Nanobody variants against a bacterial four-helix bundle protein

Target, a bacterial four-helix bundle protein: MKIKRFEDIIAWQKARELNINVFSIFAQHKNYGFRDQILRASLSIMNNIAEGFERQTNKEFIQFLYISKGSAAEVRSMLYLAKDFNYISENKFNELYDRVVEITKLISGFIKSL

Starting nanobody, numbered sequentially along the chain: QWQLVESGGGLVQAGGSLRLSCTASGFTVSDKNMAWYRQTAGNEREWVAFISKHGLIFYAKSVKGRFTISRDNAKNTVYLQMNSLKPEDTAVYYCATIPNIYVTSSVDHWGQGTPVTVSS

Predicted structure:
């Protein structure tokens, strides 16, 4: 089945929802190095799905989906430090962690469906 | 001939619960990716929950934590348990078969729909 637009990809939809949450938490964060890095990693999840979709081949698309998956891992890695430094509560850590794991599963499953 | 028949809709007060059923004929639900969608007046149908033929489940953000999709292979039926209902959940609910659980816009077969009204 041909996919008509990247907005219909669930992994993209979930990555957009993650970004709204991550930006609401960190946009005003005073540790600028941490803020900039987690915001870029979070955006990269969403944007690599969209960019890969617009490439010429499924092979190229899959390459971008793997980059997106790597960015999801980067966000998940940084969430541990955000918890350790009390930038986020334990409850917020668990929520964001689960969202990133779901996105990782969605990207992996989507790659296999192509 | 393949058919999907939804039941269990109705009127419920906010905070209440309903269980929707979708019984298939002409095919086995465990062989297909199954979905629930919903539609409010004047809007496109939106996905609610997917269950793959292998049991993998995804939910829309608006219902996650409140709705549960499941299936009973012996009864050839897919369920949507809807808890903590809100007026925003008012819609016609559709059962569907889908070719790809990672994409929301493609449906192979639609059911007839069952209306749900959540009053405040």

All structures and changes in binding described here come from computation, and none is measured.

Variant 1. Two mutations go into the binder's CDR3 loop: tyrosine 102 to asparagine and serine 106 to isoleucine. Tyr102 makes a backbone-to-backbone hydrogen bond with target Ile10 and rests against target Leu106, Gly109, Phe110 and Ser113, while binder Ser106 only grazes target Met1. According to the prediction, the pair makes the binder far worse at holding the target. No reliable bound structure emerges. Losing the aromatic ring is a likely cause, though the two mutations are not separated.

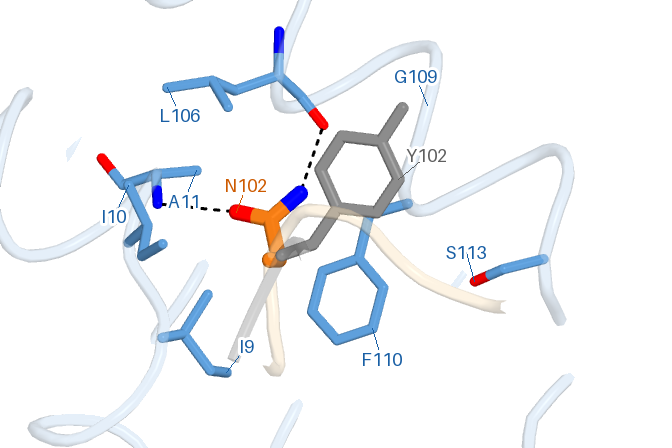
Tyrosine 102 to asparagine, with the old side chain in gray, the new one in orange, and target residues including Ile10, Leu106 and Phe110 in blue. These views use one predicted model apiece and draw its polar contacts as dashes; only those that persist from model to model count as bonds in the text.

Variant 2. The mutation is isoleucine 101 to leucine, at a CDR3 position that brushes target Ile10. Basically, it pushes predicted binding sharply downward. Leucine makes the same light contact, so the contacts do not explain the loss. Isoleucine's branching near the backbone may help shape the loop.

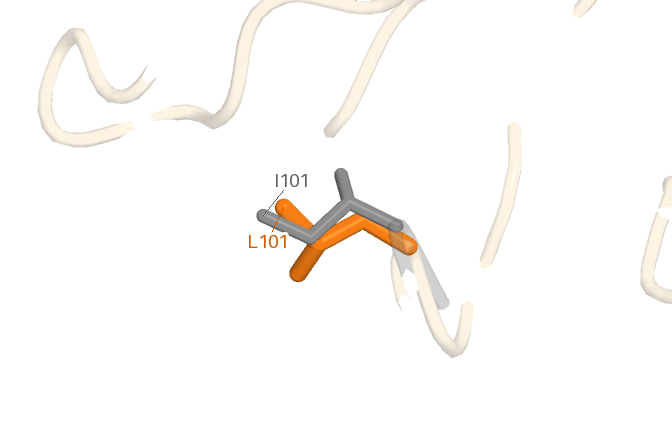
Isoleucine 101 to leucine, with no target residue near enough to draw.

Variant 3. In CDR2, phenylalanine 50 to methionine replaces a ring that lies against target Ile10. Benchmarked against the parent sequence, the variant ranks about equally for predicted binding and is not kept. Met50 still meets Ile10, suggesting that a flexible nonpolar chain can stand in for the ring.

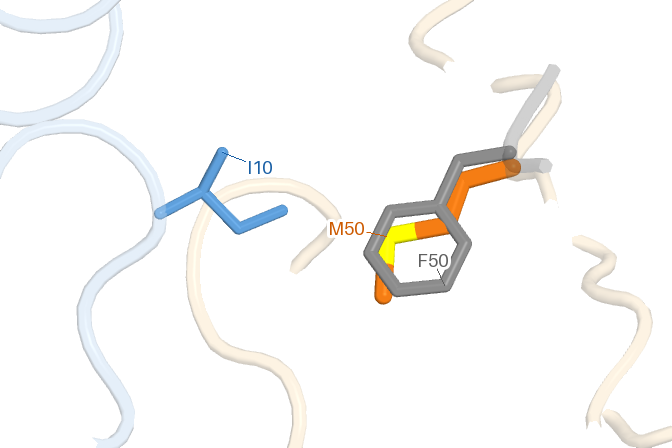
Phenylalanine 50 to methionine beside target Ile10.

Variant 4. Tyrosine 102 to phenylalanine removes the hydroxyl from the CDR3 ring that covers target Leu106, Gly109, Phe110 and Ser113. In terms of computed binding, this is a step backward from the parent sequence. Phe102 retains that packing and the backbone bond to target Ile10. The hydroxyl appears to contribute something, although no lost contact shows what.

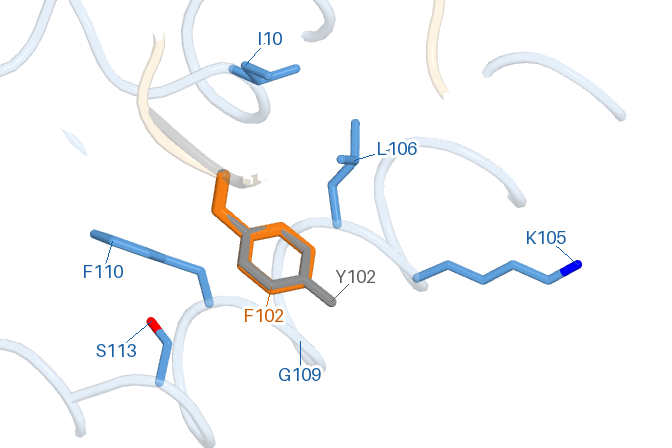
Tyrosine 102 to phenylalanine among target Ile10, Lys105, Leu106, Gly109, Phe110 and Ser113.

Variant 5. Tyrosine 59 to tryptophan alters a CDR2 residue whose backbone hydrogen-bonds to target Lys14. All told, the variant is expected to bind about as well as the parent sequence, which stays in place. Trp59 keeps the bond, probably because a main-chain interaction depends little on which ring is attached.

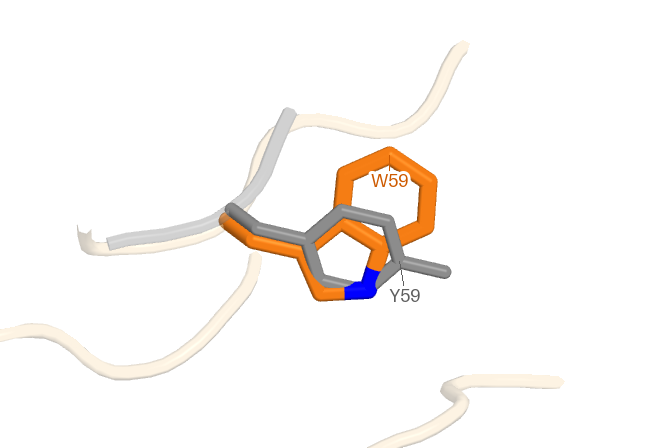
Tyrosine 59 to tryptophan, with no target residue within drawing range.

Variant 6. Proline 99 to leucine changes a CDR3 residue in contact with target Met1. According to the prediction, the mutation makes the binder better at holding the target, and this variant becomes the parent sequence. Leu99 also sits against Met1. Its longer nonpolar side chain may fit the methionine better, or removing proline's backbone constraint may let the loop settle.

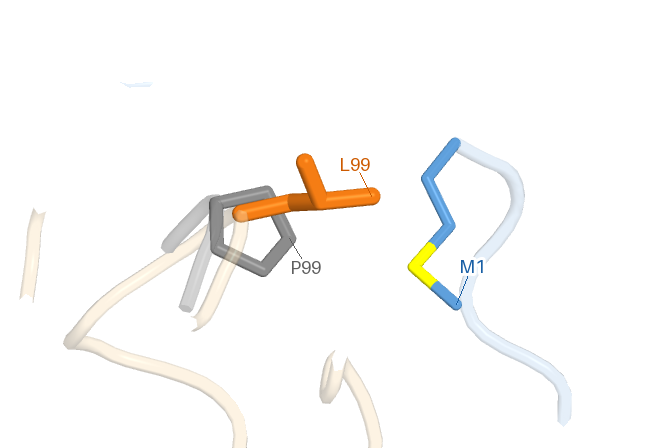
Proline 99 to leucine beside target Met1.

Variant 7. Serine 52 to threonine adds a methyl group at a CDR2 position with no persistent target contact. The mutation drives modelled binding steeply downward. Thr52 makes no lasting contact either, but the salt bridge between binder Lys64 and target Glu102 disappears. The added bulk may disturb CDR2 and shift the framework that follows it.

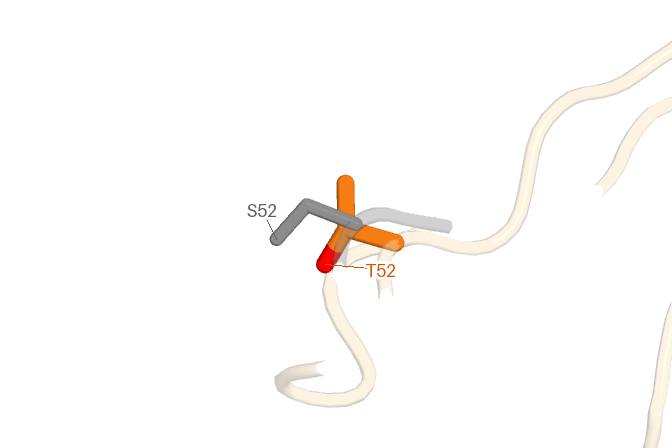
Serine 52 to threonine, with no target residue close enough to show.

Variant 8. Tyrosine 102 to glutamate puts an acid in place of the CDR3 ring lying on target Leu106, Gly109, Phe110 and Ser113. Benchmarked against the parent sequence, the variant ranks far lower for predicted binding. The binder can no longer be placed with confidence. A charged carboxylate is costly to bury and probably suits this largely nonpolar patch poorly.

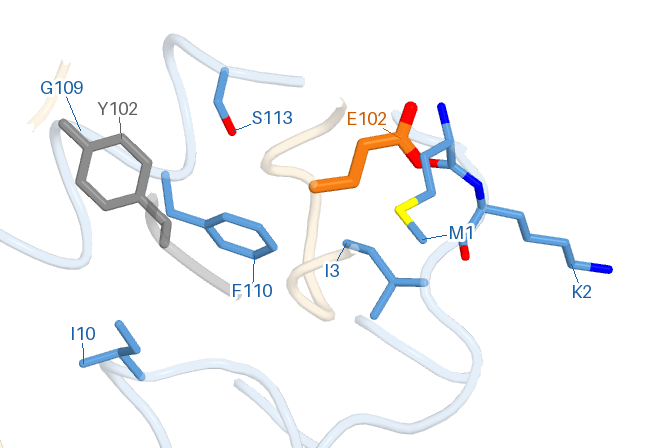
Tyrosine 102 to glutamate, overlaid on the parent's pose, with target residues including Ile3, Ile10, Phe110 and Ser113.

Variant 9. Phenylalanine 50 to tyrosine in CDR2 accompanies leucine 99 to isoleucine in CDR3. The old residues touch target Ile10 and Met1, respectively. In terms of predicted binding, the pair is a large step backward. Both new residues keep those partners, so the contacts offer no explanation. A hydroxyl near Ile10 or branching close to the CDR3 backbone could be responsible.

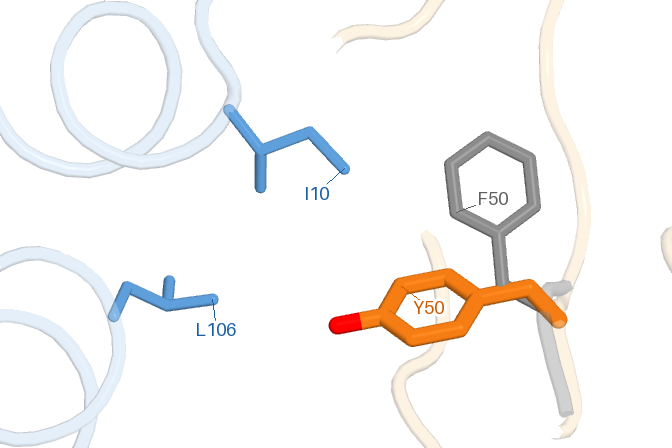
Phenylalanine 50 to tyrosine with target Ile10 and Leu106.

Variant 10. CDR3 takes leucine 99 to valine and serine 105 to proline. Leu99 leans on target Met1, and Ser105 both touches and hydrogen-bonds to target Asp8. All told, the variant is predicted to bind far more weakly. Its bound arrangement is too uncertain to assign contacts. Proline removes the hydroxyl and backbone NH that could donate hydrogen bonds, while valine shortens the reach toward Met1, and either may matter.

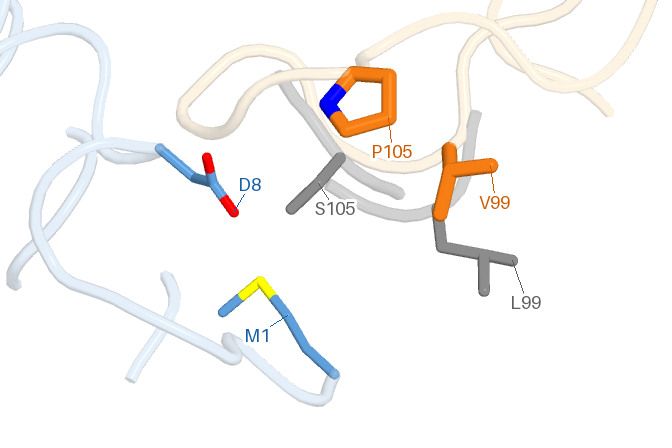
Serine 105 to proline and leucine 99 to valine, with target Met1 and Asp8.

Variant 11. Phenylalanine 50 to tryptophan enlarges the CDR2 ring next to target Ile10. According to the prediction, this leaves the binder much worse at holding the target. Trp50 still reaches Ile10, but binder Lys64 loses its salt bridge to target Glu102. Since methionine is tolerated here, the likely problem is excess bulk displacing the neighboring binder surface.

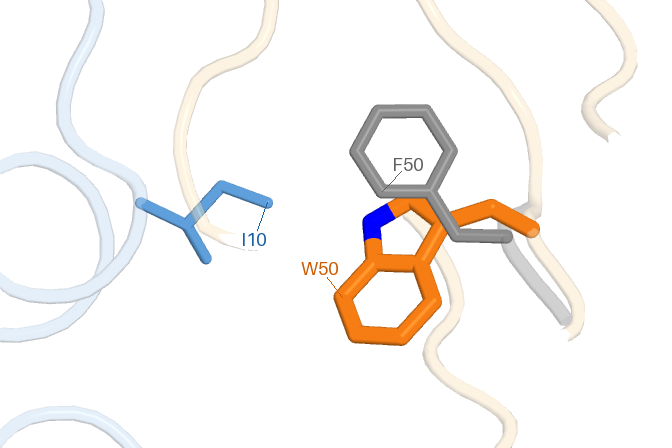
Phenylalanine 50 to tryptophan beside target Ile10.

Variant 12. Tyrosine 102 to phenylalanine returns, now with Leu99 in the binder, at the ring covering target Leu106, Gly109, Phe110 and Ser113. Basically, it pushes computed binding downward again. The packing and the backbone bond to target Ile10 survive as before. The preference for tyrosine thus holds in both backgrounds, still without a contact to explain it.

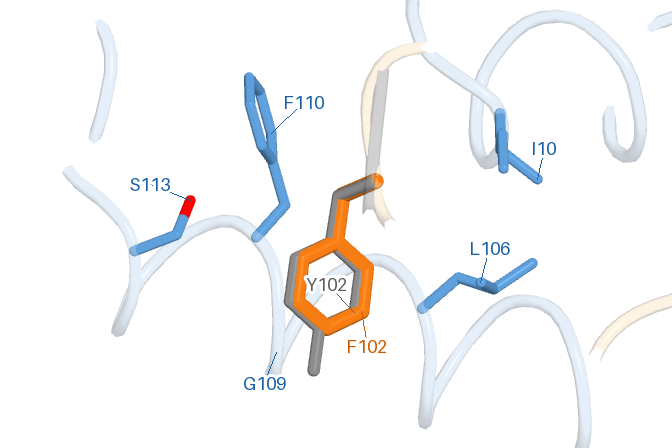
Tyrosine 102 to phenylalanine with target Ile10, Leu106, Gly109, Phe110 and Ser113.

Variant 13. Leucine 99 to methionine offers target Met1 an unbranched CDR3 partner in place of a branched one. Benchmarked against the parent sequence, the variant ranks about the same for predicted binding, so Leu99 stays. Met99 maintains the contact, and binder Val103 gains one with target Phe110. Either of these long nonpolar side chains seems adequate here.

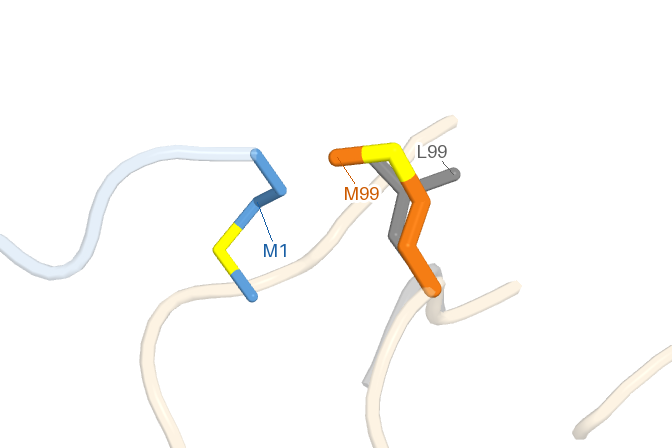
Leucine 99 to methionine beside target Met1.

Variant 14. Tyrosine 59 to glycine in CDR2 is paired with tyrosine 102 to serine in CDR3. Their backbones bond to target Lys14 and Ile10, respectively, and Tyr102 also covers the target helix around Phe110. In terms of modelled binding, this is a major setback. No dependable complex is found. Serine probably cannot fill the ring's place, and glycine may loosen CDR2, but their effects cannot be told apart.

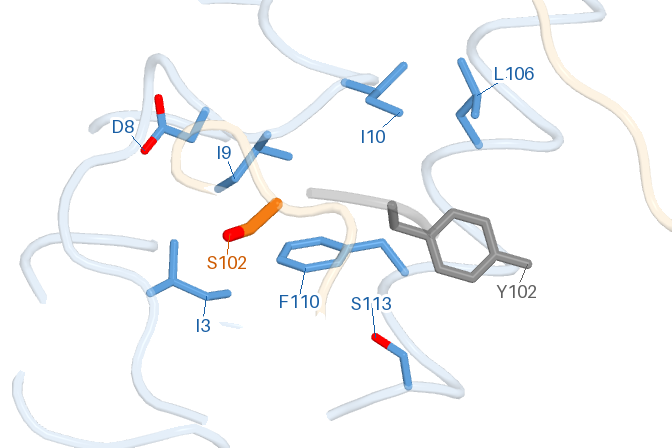
Tyrosine 102 to serine, overlaid on the parent's pose, with target residues including Ile10, Leu106, Phe110 and Ser113.

Variant 15. Tyrosine 102 to serine now comes with threonine 104 to leucine, also in CDR3. Tyr102 sits by target Ile10 and Phe110, while Thr104 hydrogen-bonds to the backbone of target Asp8 and to target Gln13, and touches Ile10. All told, the variant is expected to bind much more weakly. Its position on the target is unresolved. The missing ring could suffice to explain this, so little can be inferred about Leu104.

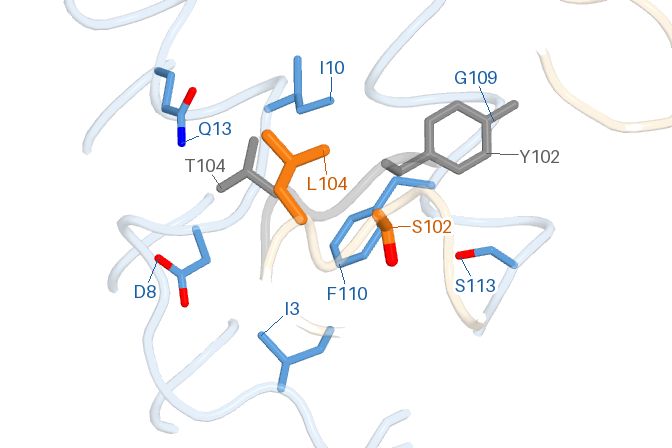
Tyrosine 102 to serine and threonine 104 to leucine, overlaid on the parent's pose, with target residues including Asp8, Ile10, Gln13 and Phe110.

Variant 16. The mutations are tyrosine 59 to phenylalanine, at the CDR2 backbone link to target Lys14, and tyrosine 102 to isoleucine, at the CDR3 contact with target Ile10 and the helix around Phe110. According to the prediction, they make the binder far worse at holding the target. No trustworthy binding geometry results. Given that position 59 tolerates tryptophan, Ile102 is the likelier cause, suggesting that nonpolar character alone cannot replace a flat ring.

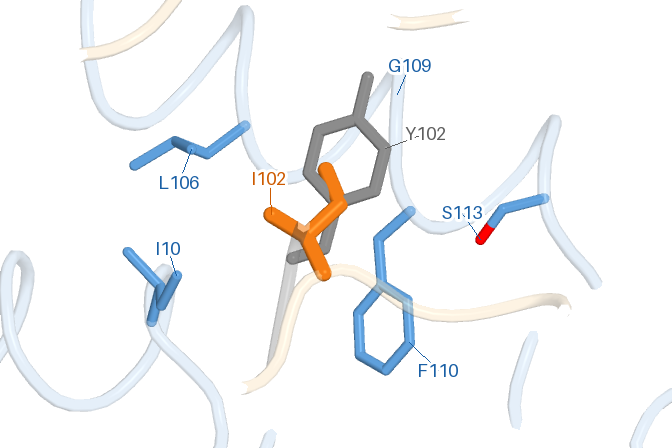
Tyrosine 102 to isoleucine with target Ile10, Leu106, Gly109, Phe110 and Ser113.

Variant 17. Threonine 28 to alanine in CDR1 joins threonine 104 to alanine in CDR3. Thr28 has no consistent target contact, whereas Thr104 engages target Asp8, Ile10 and Gln13. Basically, the pair pushes predicted binding upward, and both mutations are kept. Ala28 makes no lasting contact either. Ala104 retains only the backbone-to-backbone bond with Asp8, while binder Val103 gains contact with target Phe110. A smaller side chain at 104 may let the loop seat better, but neither mutation is tested alone, and the same Val103 contact appears in variant 13 without a gain.

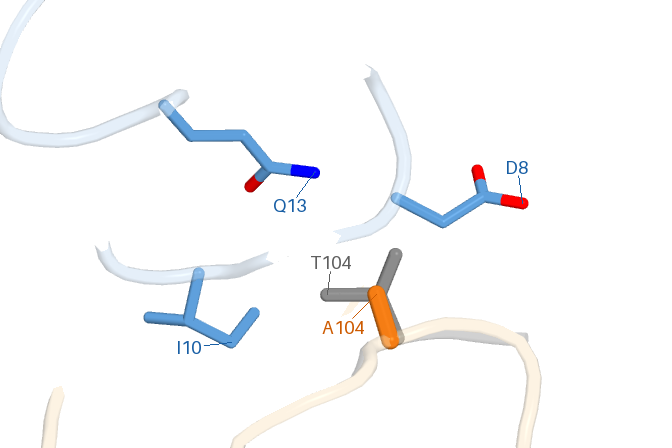
Threonine 104 to alanine with target Asp8, Ile10 and Gln13.

The best design overall is variant 17, which carries threonine 28 to alanine, proline 99 to leucine and threonine 104 to alanine. It is predicted to bind far better than the starting nanobody, and its interface is modelled with confidence.

Final sequence: QWQLVESGGGLVQAGGSLRLSCTASGFAVSDKNMAWYRQTAGNEREWVAFISKHGLIFYAKSVKGRFTISRDNAKNTVYLQMNSLKPEDTAVYYCATILNIYVASSVDHWGQGTPVTVSS

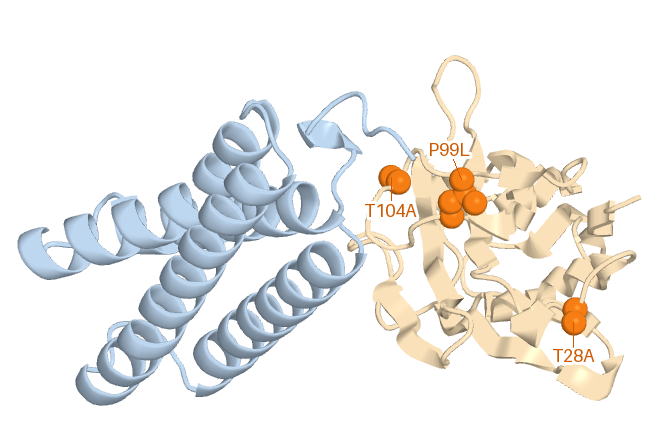
The final complex, with the target in pale blue, the binder in pale orange, and the side chains that differ from the start as orange spheres.

The predictions favor a binder whose CDR3 pairs its backbone with the target's, through Tyr102 to target Ile10 and Ala104 to target Asp8. Tyrosine is the preferred residue tried at 102, covering target Leu106, Gly109 and Phe110. Leucine or methionine suits position 99 against target Met1, and phenylalanine or methionine suits position 50 against Ile10. Alanine at 104 is favored at least in company with alanine at 28. Position 59 binds through its backbone and accepts tyrosine or tryptophan.

The modelled interface also rests on binder residues that are never varied. Nonpolar Val103 meets target Met1, Ile3, Asp8 and Phe110, aromatic Trp47 meets target Ile10, Gln13 and Lys14, and Phe58 meets target Glu102 and Leu106. Polar links run from binder Asn100, Ser105 and Lys64 to target Ser113, Asp8 and Glu102, respectively.

The predictions disfavor removing the ring or hydroxyl of binder Tyr102 and enlarging position 50 to tryptophan. Tyrosine at 50, isoleucine or valine at 99, and proline at 105 are suspect, though each appears only alongside another mutation. They also favor leaving binder Ser52 and Ile101 alone, since even conservative mutations there are very costly despite little or no target contact.